Designing a nanobody against a Streptomyces tetratricopeptide repeat protein

The target is a tetratricopeptide repeat protein from Streptomyces tubercidicus: CASTARLTMIATTGSCHLPGTTPHPLSRTNSLGQAKSWDTLGYTHHHLGHHTQAITCYQHAHNLFRDLGDRYHEADILTHLGDTHHAAGNARAAHDAWQHALAILTDLDHPDADTVHAKLAPHRDHAL

The starting nanobody, numbered sequentially rather than by an antibody scheme: EVQLAESGGGLVEPGGSLRLSCAASGRTSGIGPMGWGRQAPGKQRELVATIGRSGSTEYVDSVKGRFTISRDNAKNTVYLQMNSLKPEDTAVYYCNAKVWSTKTRLVDSWGQGTQVTVSS

The two are predicted to dock like this:
């Protein structure tokens, strides 16, 4: 899957896979592109209501951004993952993902931490 | 654009105290860490104290225990309380803010500086 149109097509057919390759150290630009593609596919599935597929896509994107050391985008993906879990009714998983994103953004001293902190407001439902 | 305005510098005897203030204005919503740097004659500018949005602080060893940085996020203002000043603290002190110019790009913004002189 090399293009956004192909990734969108895969998303509408319910598949959430990119060609399975282990990133070569000399191919870090490829890993960034793959991470962005998984992010886009996750977004598409999320807004189509395909929560399981979105979660899988976001997990792939998370792993790639984490391995690249791209801390901001790692946090951004974790925020999206939390949003998808929340939409799917998985309150504990949403909380855990948002807490992880908040920890990264706080360590970066990034103002987006305020936005993620708001998602963890005390009156929100929690799965125990 | 973020503008930084320092105040509070001056001449002081060894062992004395000064309190520096710095107010940020302009597009302040992207400000992350704030801090103070100093540049002594003939030396490179160095950060001496930093403070995060959450209040987490770091200091260089030469000022630990003598300098205290604090921050008022509502006023976008950072302060440096300098106690037990030594002649080696003589420098131009610059306010620093690190600003997220995009979601992923952090750039330094520096004030004009305020002179601190510690002498006999």
């Amino acid at each position: 899957c090399a293009s956004t149109a192909r990734l969108t097509m895969i998303a509408t057919t319910g598949s959430c896979h990119l060609p399975g390759t282990t990133p070569h150290p000399l191919s870090r630009t490829n890993s960034l592109g793959q991470a962005k593609s998984w992010d886009t596919l996750g977004y598409t599935h999320h807004h189509l209501g395909h929560h399981t597929q979105a979660i899988t896509c976001y997990q792939h994107a998370h792993n790639l951004f984490r391995d690249l050391g791209d801390r901001y985008h790692e946090a951004d993906i974790l925020t999206h993952l939390g949003d998808t879990h929340h939409a799917a009714g998985n309150a504990r998983a949403a909380h855990d993902a948002w807490q992880h994103a908040l920890a990264i953004l706080t360590d970066l001293d990034h103002p987006d931490a305020d936005t993620v902190h708001a998602k963890l407001a005390p009156h929100r439902d929690h799965a125990l | 654009e973020v503008q930084l305005a320092e105040s509070g510098g001056g001449l002081v005897e060894p062992g004395g105290s000064l309190r520096l203030s710095c107010a940020a204005s302009g597009r302040t919503s992207g400000i992350g860490p704030m801090g103070w740097g100093r540049q002594a004659p003939g030396k490179q500018r160095e950060l001496v104290a930093t403070i995060g949005r959450s209040g987490s602080t770091e200091y260089v060893d030469s000022v630990k225990g003598r300098f205290t940085i604090s921050r008022d996020n509502a006023k976008n203002t950072v302060y440096l309380q300098m106690n037990s000043l030594k002649p080696e603290d003589t420098a131009v002190y610059y306010c620093n803010a690190k600003v997220w110019s995009t979601k992923t790009r952090l750039v330094d913004s520096w004030g004009q500086g305020t002179q601190v002189t510690v002498s006999s």

All structures and binding changes described here are computed predictions, not experimental observations.

Q: The first template is the starting nanobody, which has no reliable placement on the target and so no contacts to assign. What does S29Q/R53W, in its CDR1 and CDR2 loops, do?

A: The pair is expected to hurt. The placement remains uncertain, and the effects of the two mutations cannot be separated.

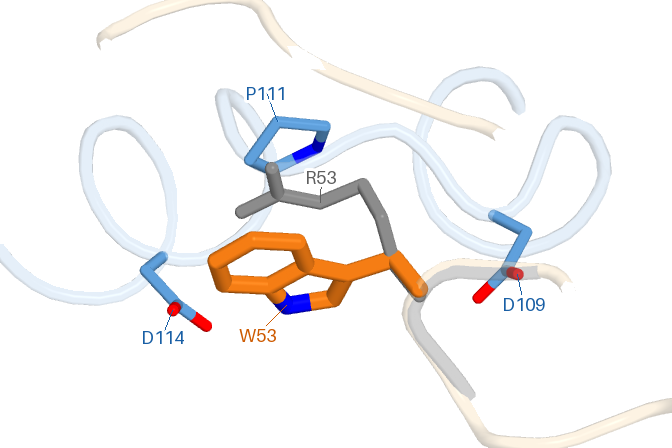
R53W near target D109, P111 and D114, with the old binder laid onto the new pose (old side chain gray, new one orange, target residues blue). Throughout, dashed lines are the polar contacts of just the one model drawn; a bond that most other predictions lack is treated as absent in the text.

Q: What about G32R/P33R, which puts two long, positive side chains into CDR1?

A: Predicted affinity decreases. No trustworthy contacts explain why, though replacing a flexible glycine and a rigid proline could alter the loop's shape.

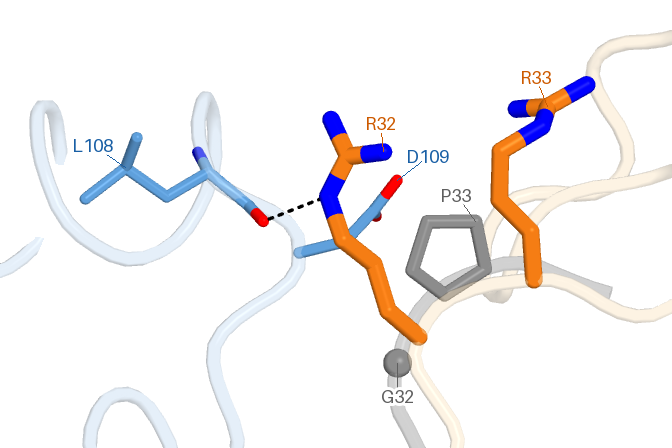
G32R/P33R with target L108 and D109.

Q: How does R53P, alone in CDR2, fare?

A: It is predicted to impair binding, and the pose stays unresolved. Proline removes both a positive charge and a backbone NH, either of which might matter.

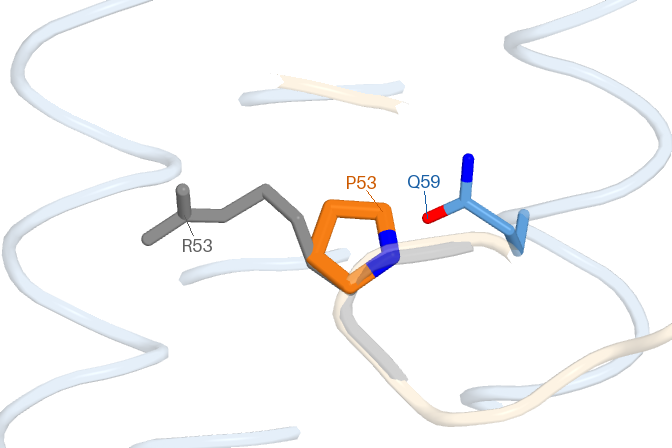
R53P near target Q59, with the old binder laid onto the new pose.

Q: The neighboring binder residue, G52, has no side chain. What happens when G52S gives it a small, polar one?

A: Predicted affinity is about the same. The nanobody still has no settled position, and the template stays as it is.

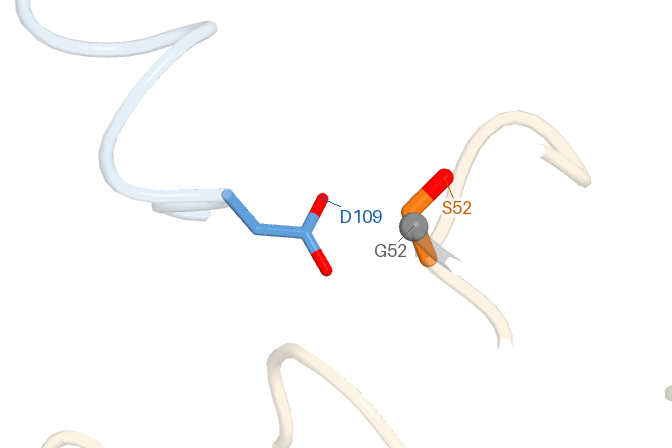
G52S with target D109.

Q: In CDR3, W100Q trades a large aromatic ring for an amide. What follows?

A: The variant is expected to be a weaker binder. Losing a broad packing surface is a plausible cause, but neither version has a dependable pose to show it.

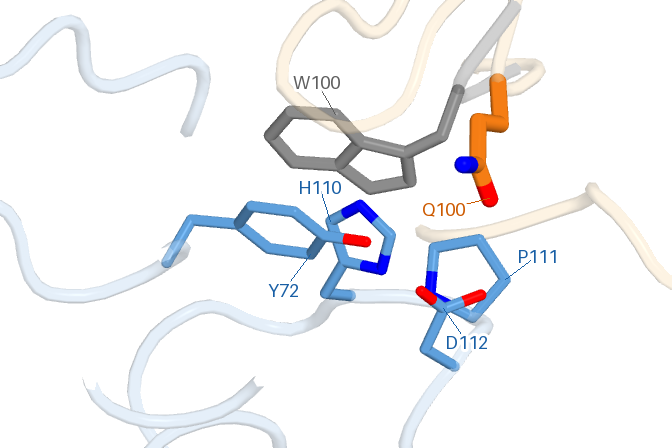
W100Q near target Y72, H110, P111 and D112, with the old binder laid onto the new pose.

Q: Back in CDR2, what does the shorter, neutral side chain of R53N do?

A: It is expected to hurt, again without a clear pose. Polarity alone seems not to replace arginine's length or charge.

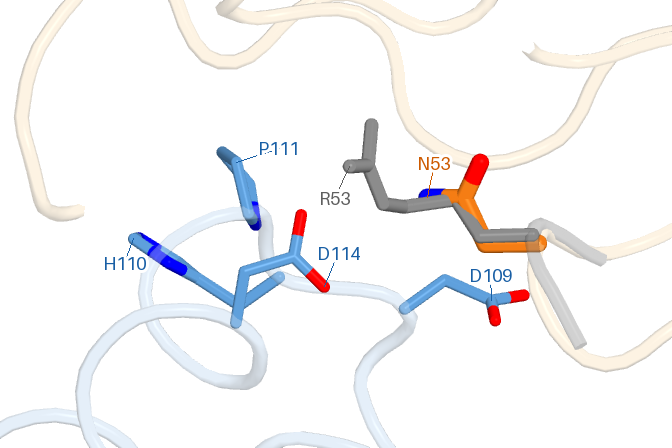
R53N with target D109, H110, P111 and D114.

Q: S29N swaps a CDR1 hydroxyl with no known partner for an amide. Does it matter?

A: Predicted binding is essentially unchanged. N29 grazes target P111, apparently too lightly to count, and the mutation is not kept.

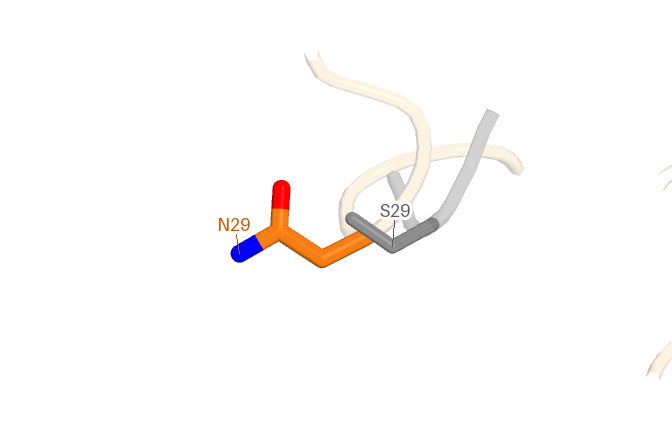
S29N, with no target residue close enough to draw.

Q: G52H places an imidazole ring in CDR2, where the glycine has no established contact. What is the result?

A: It is predicted to improve binding. H52 rests against target D109 and hydrogen bonds to it. Histidine probably reaches this aspartate and covers it in a way the smaller serine cannot. G52H joins the template, which now has a pose clear enough to read.

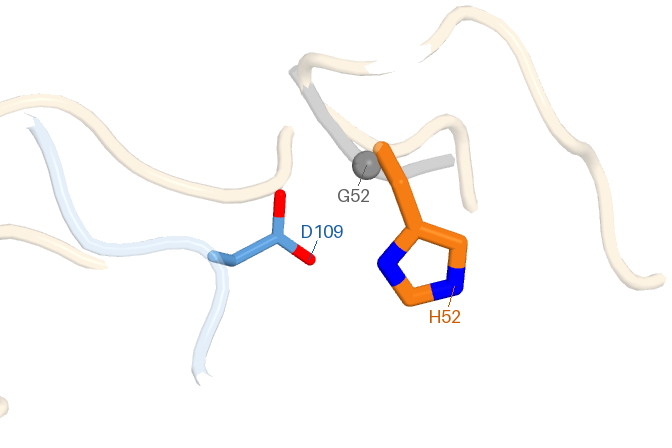
G52H with target D109.

Q: In this template, CDR2 residue S56 makes no lasting contact with the target. What does S56A do?

A: Predicted affinity holds about level. A56 also finds no steady partner, suggesting that the hydroxyl contributes little. The template keeps S56.

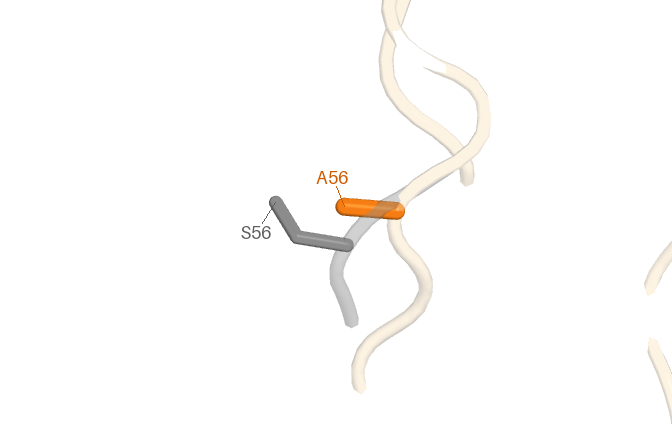
S56A, with no target residue close enough to draw.

Q: G32 in CDR1 just brushes target D109. How does G32N fare?

A: Predicted affinity decreases sharply, and the pose becomes uncertain. The loop may need glycine's small size or backbone freedom here, which would also fit the result for G32R/P33R.

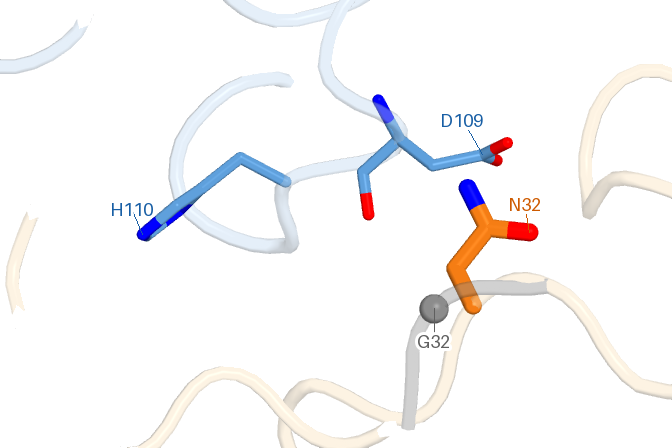
G32N near target D109 and H110, with the variant laid onto the earlier design's pose.

Q: Binder R53 forms a salt bridge with target D114, makes a backbone hydrogen bond to D109, and lies against D109 and P111. In CDR3, T104 leans on target Y72. What does R53G/T104I do?

A: The pair is expected to hurt badly, and no reliable pose remains. Glycine cannot supply arginine's salt bridge or side-chain packing, a likely cause, although T104I may contribute too.

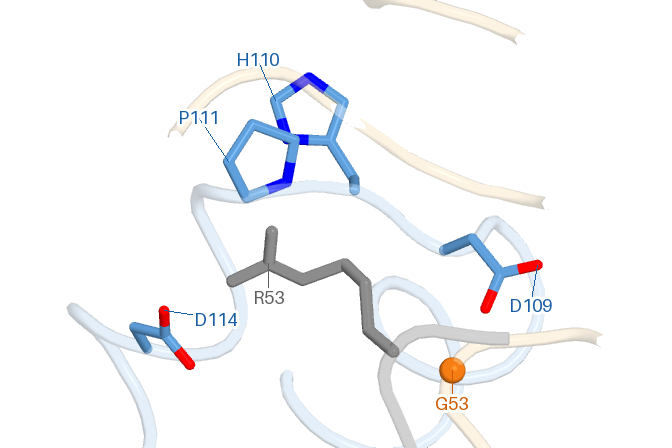
R53G with target D109, H110, P111 and D114.

Q: K103 in CDR3 sits against target Y72 and D112, with a salt bridge to D112 and a backbone hydrogen bond to H110. What comes of K103R, which keeps the charge?

A: It is predicted to impair binding, and the nanobody loses its defined placement. Arginine's longer side chain and broad, flat tip may not fit where lysine does.

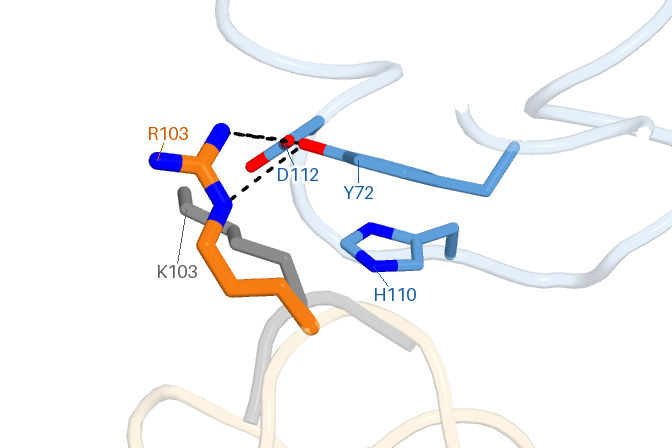
K103R with target Y72, H110 and D112.

Q: S101, also in CDR3, has no stable target contact. What happens when S101E adds a negative charge?

A: Predicted affinity increases, and S101E enters the template. E101 has no steady partner either, so the contacts do not explain the gain. An effect on loop conformation is one possibility.

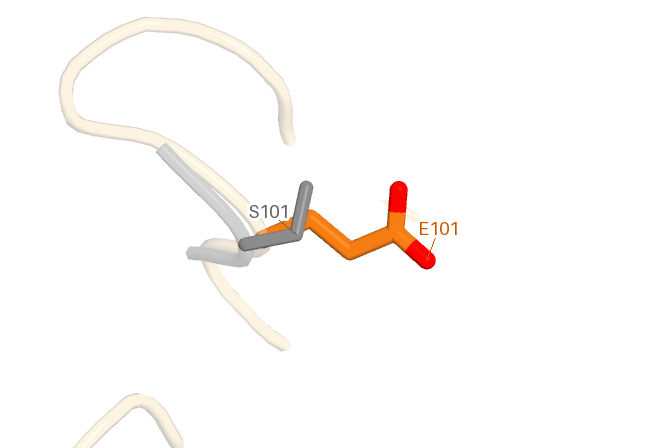
S101E, with no target residue close enough to draw.

Q: P33 in CDR1 rests against target D109, while E58 in CDR2 has no persistent contact. How does P33S/E58D compare with the template?

A: It is expected to be a stronger binder, and both mutations are carried forward. S33 only skims target D109, and D58 gains no steady contact. The contacts offer no clear reason, and neither mutation can be credited alone.

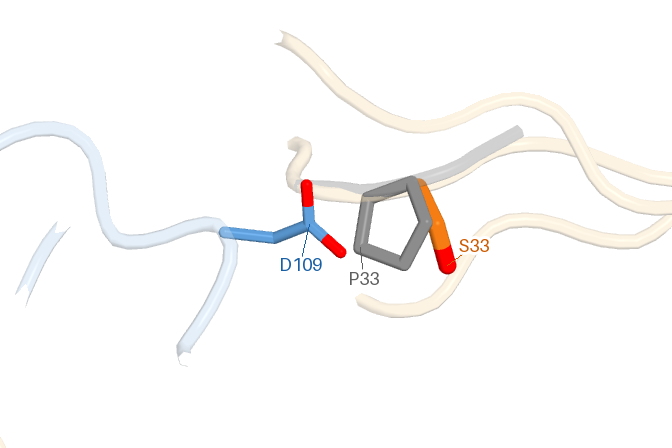
P33S with target D109.

Q: In CDR1, S29 now lightly touches target P111, as S33 does target D109. What does S29R/S33T do?

A: The pair is expected to hurt. T33 gains hydrogen bonding to target D109 through both backbone and side chain, while R29 still only grazes P111. Either mutation could carry a cost, so new hydrogen bonds do not guarantee better predicted binding.

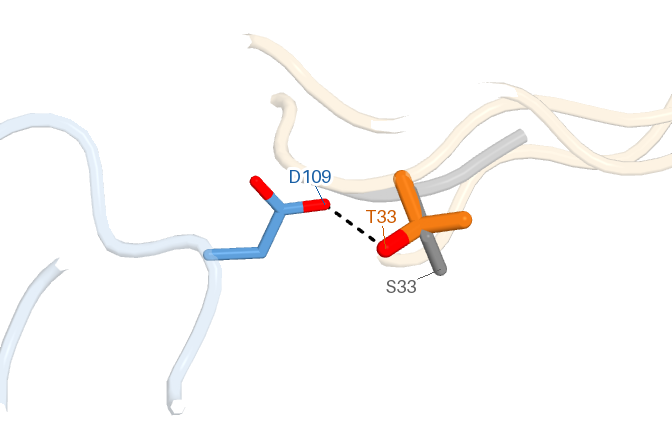
S33T with target D109.

Q: Binder R53 still engages target D109, P111 and D114. What about R53V, with its short, branched, nonpolar side chain?

A: The variant is expected to be a much weaker binder, and its pose is unresolved. Valine cannot form the salt bridge to target D114. Every replacement tried here removes the positive charge, which suggests that charge at arginine's reach matters.

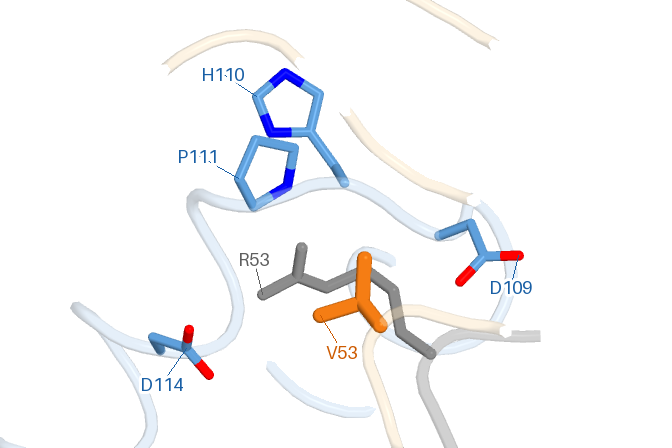
R53V with target D109, H110, P111 and D114.

Q: Binder T104 lies against target Y72. What happens when T104S removes its methyl group?

A: Predicted affinity decreases. S104 still contacts target Y72, so no partner is lost, but the smaller side chain may cover the ring less well.

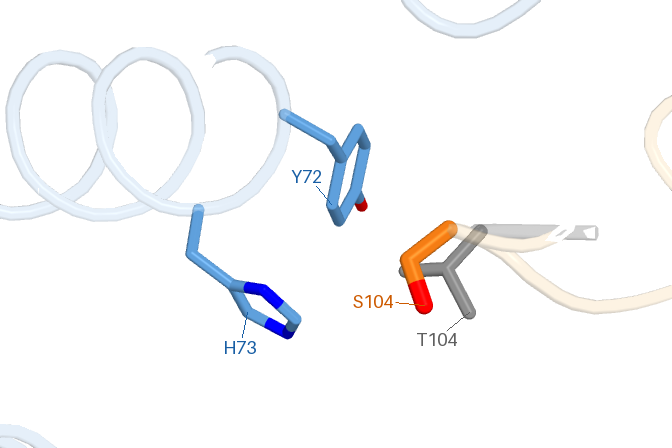
T104S with target Y72 and H73.

The best design overall carries P33S/G52H/E58D/S101E: EVQLAESGGGLVEPGGSLRLSCAASGRTSGIGSMGWGRQAPGKQRELVATIHRSGSTDYVDSVKGRFTISRDNAKNTVYLQMNSLKPEDTAVYYCNAKVWETKTRLVDSWGQGTQVTVSS

It is expected to be a much stronger binder than the starting nanobody, although confidence in its modelled interface is only moderate.

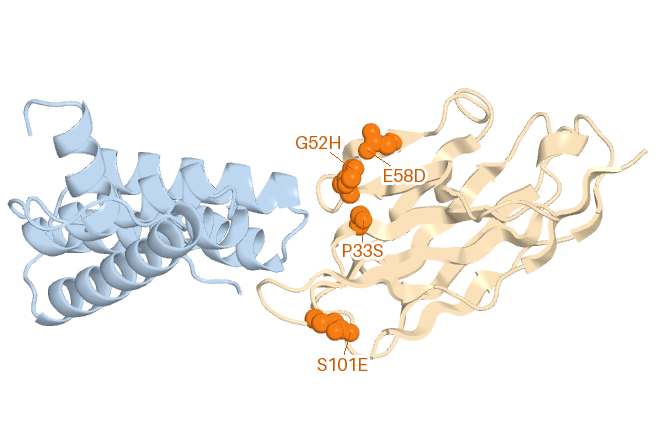
The whole final complex, with the target pale blue, the binder pale orange and side chains that differ from the start as orange spheres.

The predictions favor a binder that grips the target's acidic stretch from L108 to D114, including the loop residues D109 and H110, along with nearby Y72. In CDR2, they favor H52 to hydrogen bond with target D109, and R53 to lie along D109 and P111 and pair with D114. In CDR3, they favor the large ring of W100, which in the final model covers target L108, H110 and P111 and hydrogen bonds to the backbone of L108 and D109. Binder K103 supplies the positive partner for target D112, and it joins T104 against target Y72.

Around this core, the predictions favor keeping binder G32 and adopting E101 and the S33/D58 pair, though direct contacts do not account for those gains. They argue against neutral replacements for binder R53, glutamine in place of W100, and the S29R/S33T pair. Even the conservative K103R and T104S are expected to hurt, so this site appears to select for side-chain shape as well as charge.